A minibinder at the strand edge of a JmjC domain-containing protein

The target was a eukaryotic JmjC domain-containing protein: MKLLTLEQFIEKHILSSNDTVGYLAQHQLFDQIPELKKDICIPEYCCLSKNDETFSEPDINAWFGPRGTITPLHYDPKHNLLSQVVGRKKILLYSPEDSLNLYPHDSKMLHNTARVDPQAPNFQNFPRYKLAKCYQCILYPGEMLYIPPKWWHYVKSMDISFSVSFWWE

The starting design was a minibinder of 63 residues: SLEGMTAKERVEALEKMMEETGEEPQLSLSFEELIEFLEVLAERNPGNPGFARYLEKLKAIAQ

A model of the two together, with the target as the first chain:
């Protein structure tokens, strides 16, 4: 497992046409800013590992919004590197192993979206949610979070917020 | 998608959407478009050093 900074990731995967490998380990951030450990829900053993001649360049999305916006609890099939530029985002993460405890919608179109609202859980309708393990963090400007494929996440902007997501397969 | 718009027009449209909806609109960008977008944001928000700081990092990497 190779460790990369955000700068190395961008250089290798955005600016270089032929480099298909990128690695990022989140535990390096904790060694540099230990106060963040108290408030951060981090996927353990986070590793961006892609060594594949067919690796495509990441899709880039910008997210700019006011305080209080919410991205409801869901998962994506792609790797996601979420880079926080301005403001703070509160992030809740759940392992794919907890999927049944989050009560995904039954439809094929919405199966990647949970019926549970972590901000106001309905334990009467969703009693297994008490069994789900929640990893929680606050993402500050200059920080980034790797969200592996199929990991459930819920995002709330605590301030006016600007974020950049890099997505790849 | 805000196809055919300049970076300034995209920032203005995004700000208008935020004000009208209170939502966090998503915008797909190439790396070059991200740089242009950040240049506009840094210029319009001189009191928030985060935009300019991030832009400088991206430009340094791109050299």
């Amino acid at each position: 497992m190779k460790l990369l900074t955000l700068e190395q990731f961008i250089e290798k995967h955005i600016l270089s046409s032929n480099d298909t490998v990128g690695y990022l380990a989140q535990h390096q951030l904790f060694d540099q800013i230990p106060e963040l450990k108290k408030d951060i829900c981090i996927p353990e053993y986070c590793c961006l590992s892609k060594n594949d001649e067919t690796f495509s360049e990441p899709d880039i999305n910008a997210w700019f919004g006011p305080r209080g916006t919410i991205t409801p609890l869901h998962y994506d099939p792609k790797h996601n590197l979420l880079s926080q530029v301005v403001g703070r985002k509160k992030i809740l993460l759940y392992s794919p192993e907890d999927s049944l405890n989050l009560y995904p919608h039954d439809s094929k179109m919405l199966h990647n979206t949970a019926r549970v609202d972590p901000q106001a859980p309905n334990f009467q309708n969703f009693p297994r949610y008490k069994l789900a393990k929640c990893y929680q963090c606050i993402l500050y400007p200059g920080e980034m979070l790797y969200i592996p494929p199929k990991w459930w996440h819920y995002v709330k902007s605590m301030d006016i917020s600007f974020s950049v997501s890099f997505w790849w397969e | 998608s805000l196809e055919g718009m300049t970076a300034k027009e995209r920032v203005e449209a995004l700000e208008k959407m935020m004000e009208e909806t209170g939502e966090e609109p998503q915008l797909s960008l190439s790396f070059e478009e991200l740089i242009e977008f950040l240049e506009v944001l840094a210029e319009r928000n001189p009191g928030n050093p985060g935009f300019a700081r991030y832009l400088e990092k991206l430009k340094a990497i791109a050299q």

The site lay mainly on the target's strands. Target residues I60 to G65 offered backbone hydrogen bonds and the aromatic side chains of W63 and F64, while V85, V86, F162 and V164 formed a hydrophobic patch. The binder met this surface with three helices and one short strand.

All structures and binding outcomes here were computed, and none was measured. Each candidate was made from the best design so far, called the template, and compared with it.

1. The swap was E to P at position 23, in a binder loop where the glutamate only grazed target F64, G65, P66 and T69. The prediction was that it greatly weakened binding. The candidate could not be placed reliably on the target. Proline restricts the backbone and removes a charge, and either change may have disturbed the approach to the binder's strand.

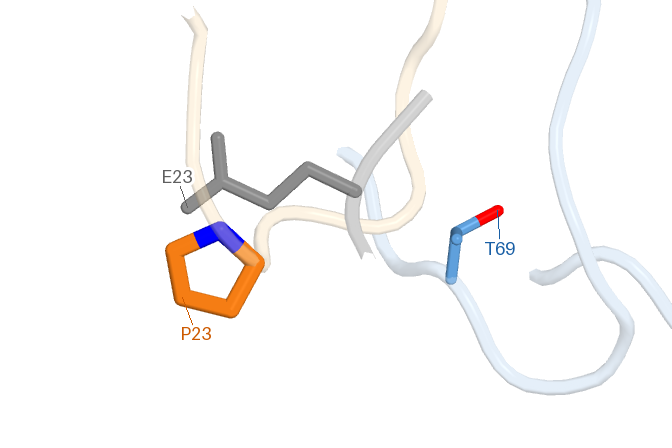
E to P at position 23, overlaid on the template's pose near target T69, with the old side chain gray, the new one orange and target residues blue. Dashes in these pictures mark polar contacts in a single prediction; the text goes by what most predictions agree on, which may be fewer bonds.

2. The swap was M to E at position 18, in the first helix, where the methionine rested against target F64, G65 and P66. This candidate was predicted to fall far short of the template. No dependable complex emerged. A carboxylate is costly to remove from water, and this uncharged surface probably offered nothing in return.

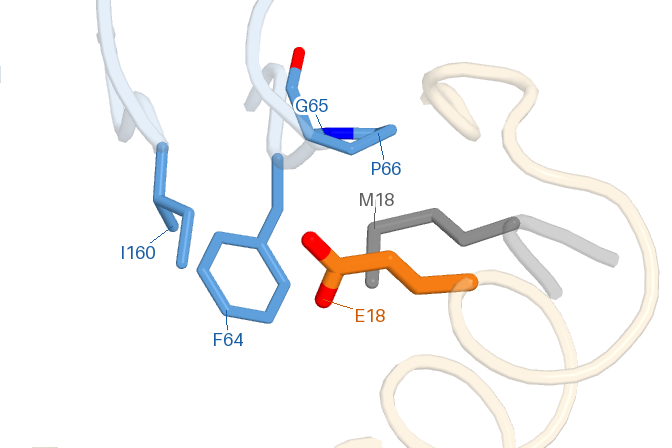
M to E at position 18, with target F64, G65, P66 and I160.

3. The swap was N to M at position 48, in the loop before the third helix, where the asparagine touched target V86. Relative to the template, it made a better predicted binder, and it was carried forward. The methionine kept the contact with V86 and also reached target I160. A longer, nonpolar side chain probably suited these two aliphatic residues better than an amide did.

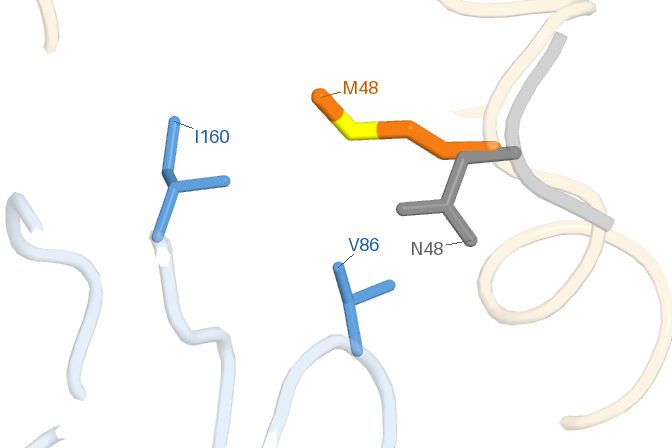
N to M at position 48, the two binders overlaid, with target V86 and I160.

4. The swap was Y to L at position 54, in the third helix, where the tyrosine lay against target S83, V85 and V164. The predicted result was a large reduction in binding. The bound arrangement became uncertain. Leucine is hydrophobic, but it may have lacked the reach and broad face needed to cover this patch.

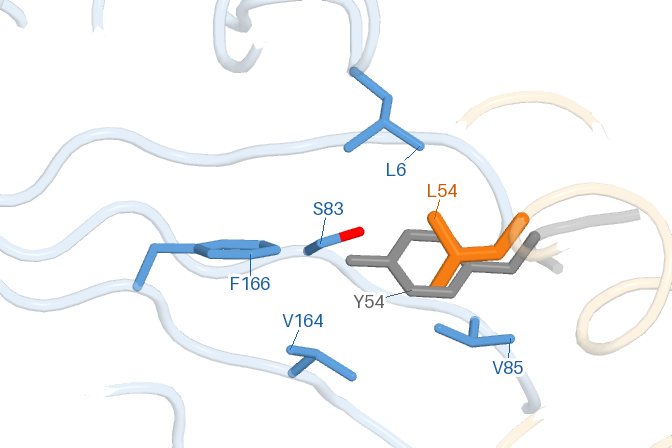
Y to L at position 54, with target L6, S83, V85, V164 and F166.

5. The swap was F to M at position 51, in the third helix, where the ring sat among target F64, V86 and F162. The candidate's affinity was estimated to be far below the template's. Its contacts could not be assigned with confidence. A flexible methionine was probably a poor substitute for a rigid ring beside two aromatic partners.

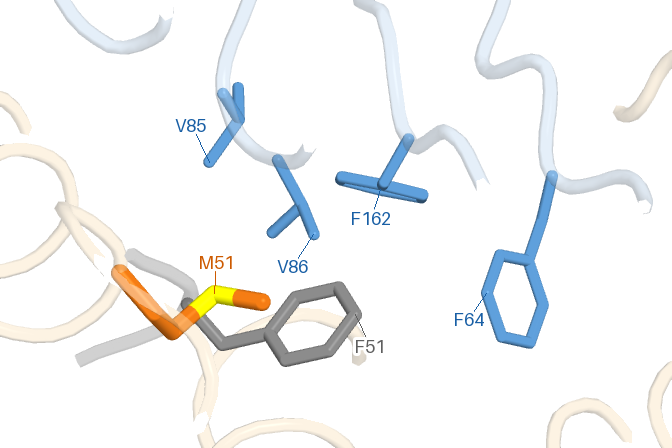
F to M at position 51, with target F64, V85, V86 and F162.

6. Two swaps came together, E to L at position 15 and F to Q at position 31. Binder E15, in the first helix, brushed target F64, while F31, in the second, leaned on target I60. The pair was expected to weaken binding severely. Modelling gave no trustworthy placement. Loss of the nonpolar contact with I60 was a plausible cause, but the effects of the two swaps could not be separated.

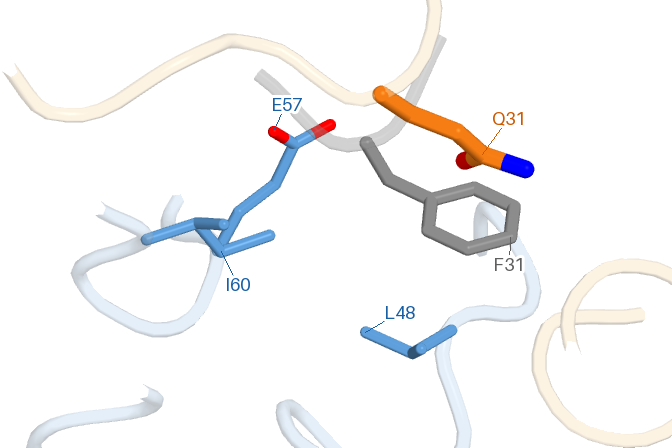
F to Q at position 31, overlaid on the template's pose, with target L48, E57 and I60.

7. The swap was F to H at position 31, again replacing the ring that met target I60. In the calculation, this candidate underperformed the template. The histidine made only glancing contact with target P43 and I60. A smaller, more polar ring apparently covered the isoleucine less well.

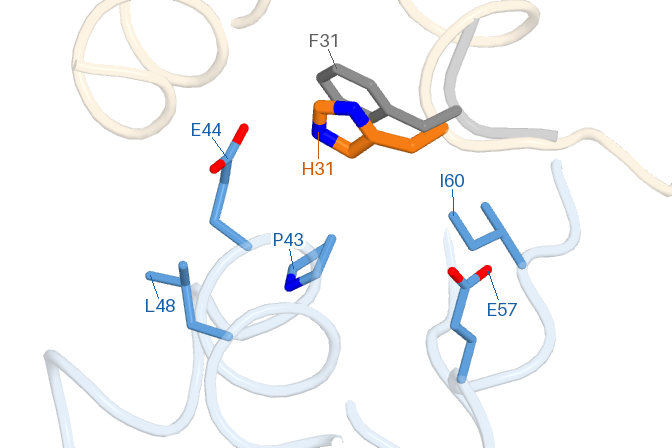
F to H at position 31, with target P43, E44, L48, E57 and I60.

8. The swap was L to Q at position 41, in the second helix, where the leucine contacted target F162. Compared with the template, the candidate was modelled as a much poorer binder. It had no well-defined position on the target. The amide probably found no hydrogen-bond partner to compensate for its burial against a phenyl ring.

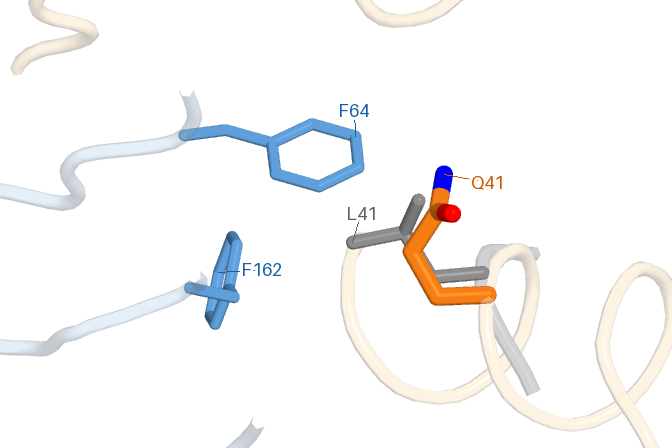
L to Q at position 41, overlaid on the template's pose, with target F64 and F162.

9. Two swaps came together in the second helix, F to I at position 37 and L to V at position 38. Both old residues pressed against target F162. The prediction was greatly enhanced binding, and the pair entered the template. Binder V38 still met F162, I37 had no consistent target contact, and Y54 lost its contact with target S83. Meanwhile, binder P25 gained a backbone hydrogen bond with target F64. The smaller side chains may have let the strands pair more fully, although neither swap could be credited alone.

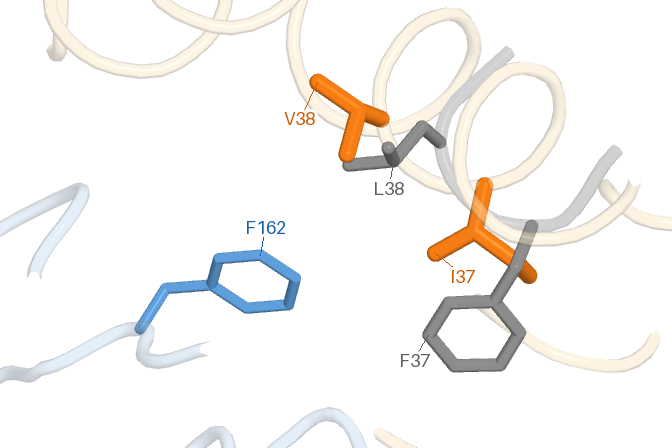
F to I at position 37 and L to V at position 38, with target F162.

10. The swap was E to Q at position 24, a loop residue that lay along target W63, F64, G65 and T69 and formed a salt bridge with target K89. Estimated affinity was lower than the template's. The glutamine made a hydrogen bond to K89 and kept the other contacts except F64. Since the two side chains are similar in size, the missing charge was the likely cause.

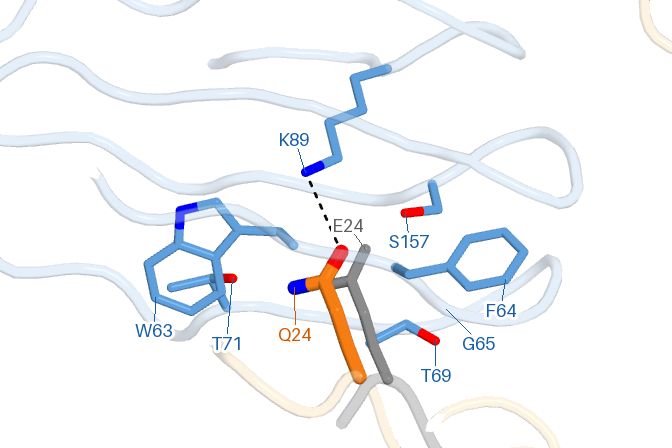
E to Q at position 24, with target W63, F64, G65, T69 and K89.

11. The swaps were L to V at position 14 and L to K at position 29. Binder L14, in the first helix, touched target F64, while L29, in the strand, shared a backbone hydrogen bond with target I60. Together they were predicted to weaken binding sharply. No reliable complex was obtained. Shortening one leucine or replacing the other with a charge could each have disrupted packing, and this candidate did not distinguish between them.

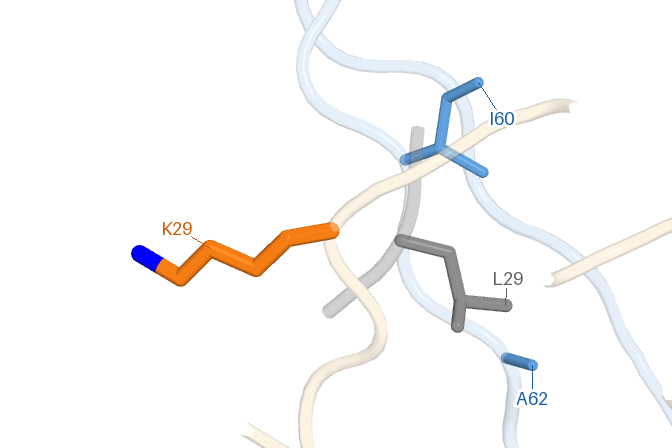
L to K at position 29, overlaid on the template's pose, with target I60 and A62.

12. The swap was F to Y at position 51, adding a hydroxyl to the ring that contacted target F64, V86 and F162. The candidate's computed standing was far below the template's. The tyrosine touched target V85, V86 and F162, but not F64. Binder L41 lost target F64 and binder M48 lost target I160, while binder E15 came against F64. The hydroxyl probably fitted badly in this nonpolar cluster and displaced its neighbours.

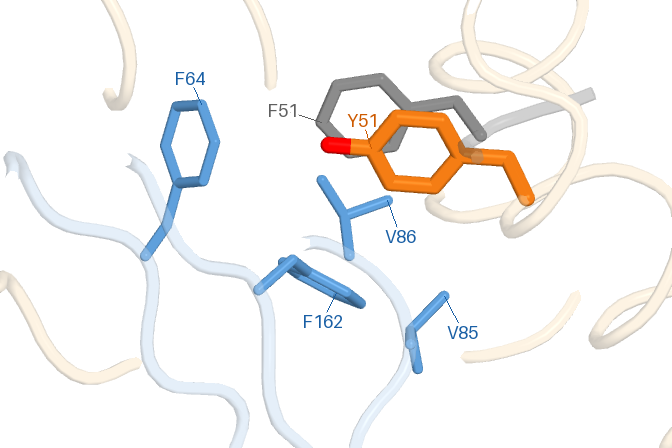
F to Y at position 51, with target F64, V85, V86 and F162.

13. The swap was Q to R at position 26, in the strand, where the glutamine lay against target N61 and W63 and hydrogen-bonded to N61. It gave a predicted binder roughly equivalent to the template, which was retained. The arginine reproduced the same contacts, suggesting that either long polar side chain could serve and that the charge added little.

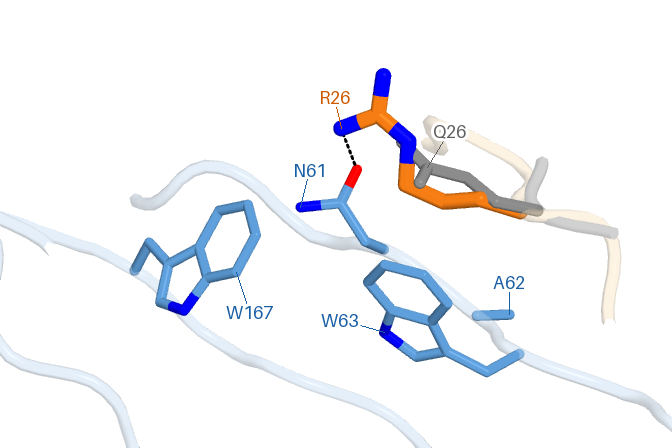
Q to R at position 26, with target N61, A62, W63 and W167.

14. The swap was E to I at position 23, where the loop glutamate skimmed target F64, G65, P66 and T69. The calculation pointed to reduced binding. The isoleucine made the same faint contacts, so these did not explain the loss. Taken with the proline candidate, the result suggested that this loop preferred a flexible or charged residue.

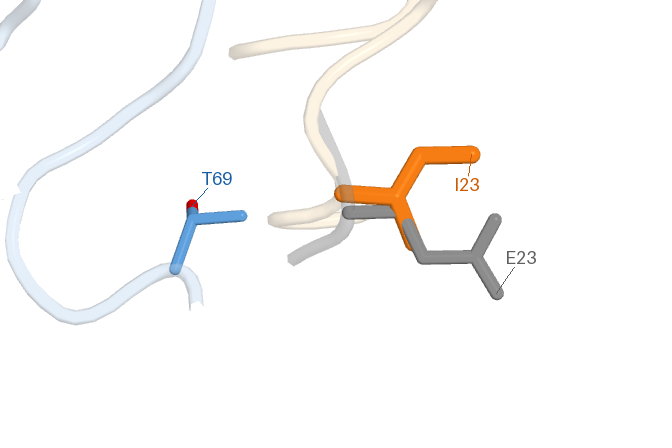
E to I at position 23, with target T69.

15. Two swaps came together in the third helix, F to V at position 51 and K to I at position 57. The phenylalanine had contacted target F64, V86 and F162, and the lysine target E7. Affinity was estimated to be lower than the template's. The binder shifted, bringing V51 onto target V85 and I57 onto target H13 and M144. Binder V38, L41 and M48 lost target F162, F64 and I160, respectively, while binder E15, F31 and I37 gained target F64, F166 and F162. Removing the ring may have driven this repacking, but the second swap could also have contributed.

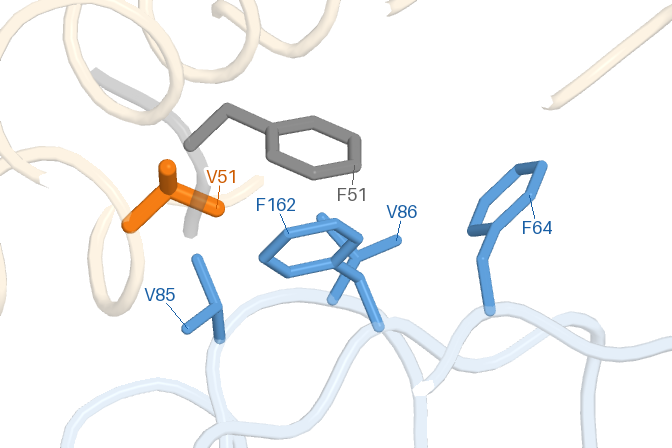
F to V at position 51, with target F64, V85, V86 and F162.

16. The swap was P to V at position 25, in the strand, where the proline's backbone accepted a hydrogen bond from target F64. It was predicted to strengthen binding and was carried forward. The valine kept that bond, and no new contact accounted for the gain. Valine favors extended backbones, so it may have steadied the strand in its pairing shape.

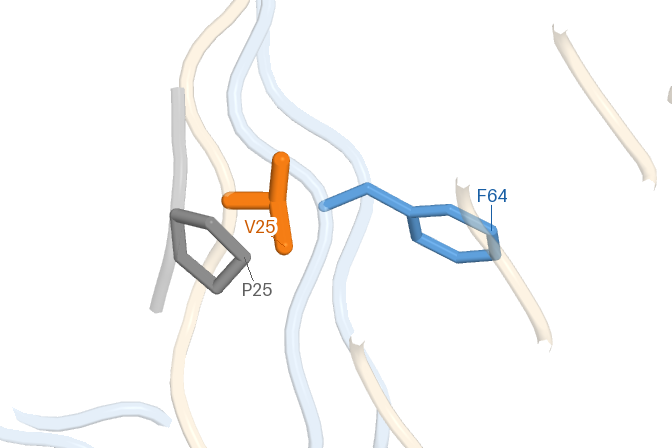
P to V at position 25, with target F64.

17. The swap was L to K at position 29, this time alone, at the strand residue whose backbone paired with target I60. Relative to the template, it made a far poorer predicted binder. The lysine lost the hydrogen bond and scarcely reached I60, although binder V25 gained packing against target F64. A charged side chain probably unsettled this end of the strand. This swap may have sufficed to explain candidate 11, leaving the effect of valine at position 14 unknown.

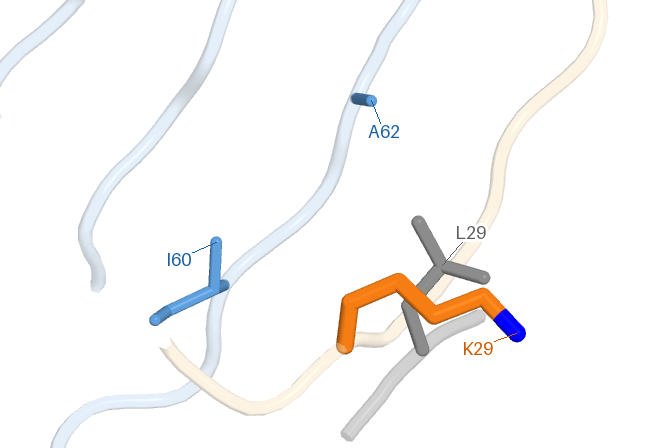
L to K at position 29, with target I60 and A62.

The best design was candidate 16, which was predicted to bind far better than the start and had a confidently modelled interface. It carried P to V at position 25, F to I at position 37, L to V at position 38 and N to M at position 48.

Its sequence was: SLEGMTAKERVEALEKMMEETGEEVQLSLSFEELIEIVEVLAERNPGMPGFARYLEKLKAIAQ

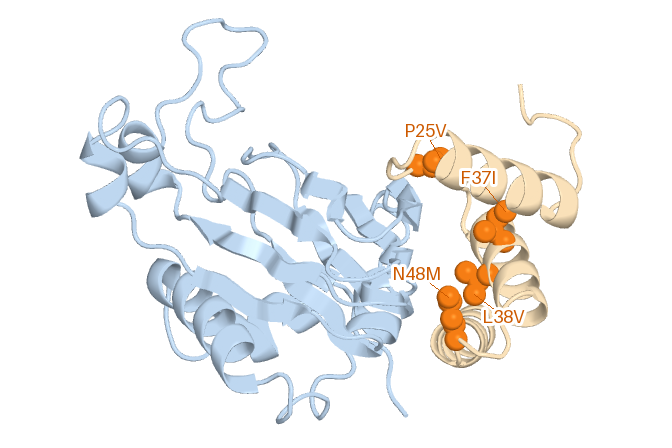
The whole final complex, with the target pale blue, the binder pale orange and the side chains that differ from the start as orange spheres.

The predictions favored a binder that paired its strand with the target's, through backbone bonds from binder positions 25, 27 and 29 to target F64, A62 and I60. Side chains mattered even there, with valine preferred to proline at 25 and leucine to lysine at 29. Among the binder's polar positions, 24 did better with a glutamate facing target K89, 23 also preferred glutamate, and 26 accepted glutamine or arginine.

Beside the strand, the predictions favored closely fitted nonpolar side chains: binder M18 on target F64, F31 on target I60, L41 on target F64 and F162, and M48 on target V86 and I160. The hydrophobic patch was best served by the rings of binder F51 and Y54, with the smaller I37 and V38 favored as a pair. The changes to avoid were proline or isoleucine at 23, charge at 18 or 29, polar residues at 31 or 41, and loss of the ring at 51 or 54. At position 51, even an added hydroxyl carried a large predicted cost.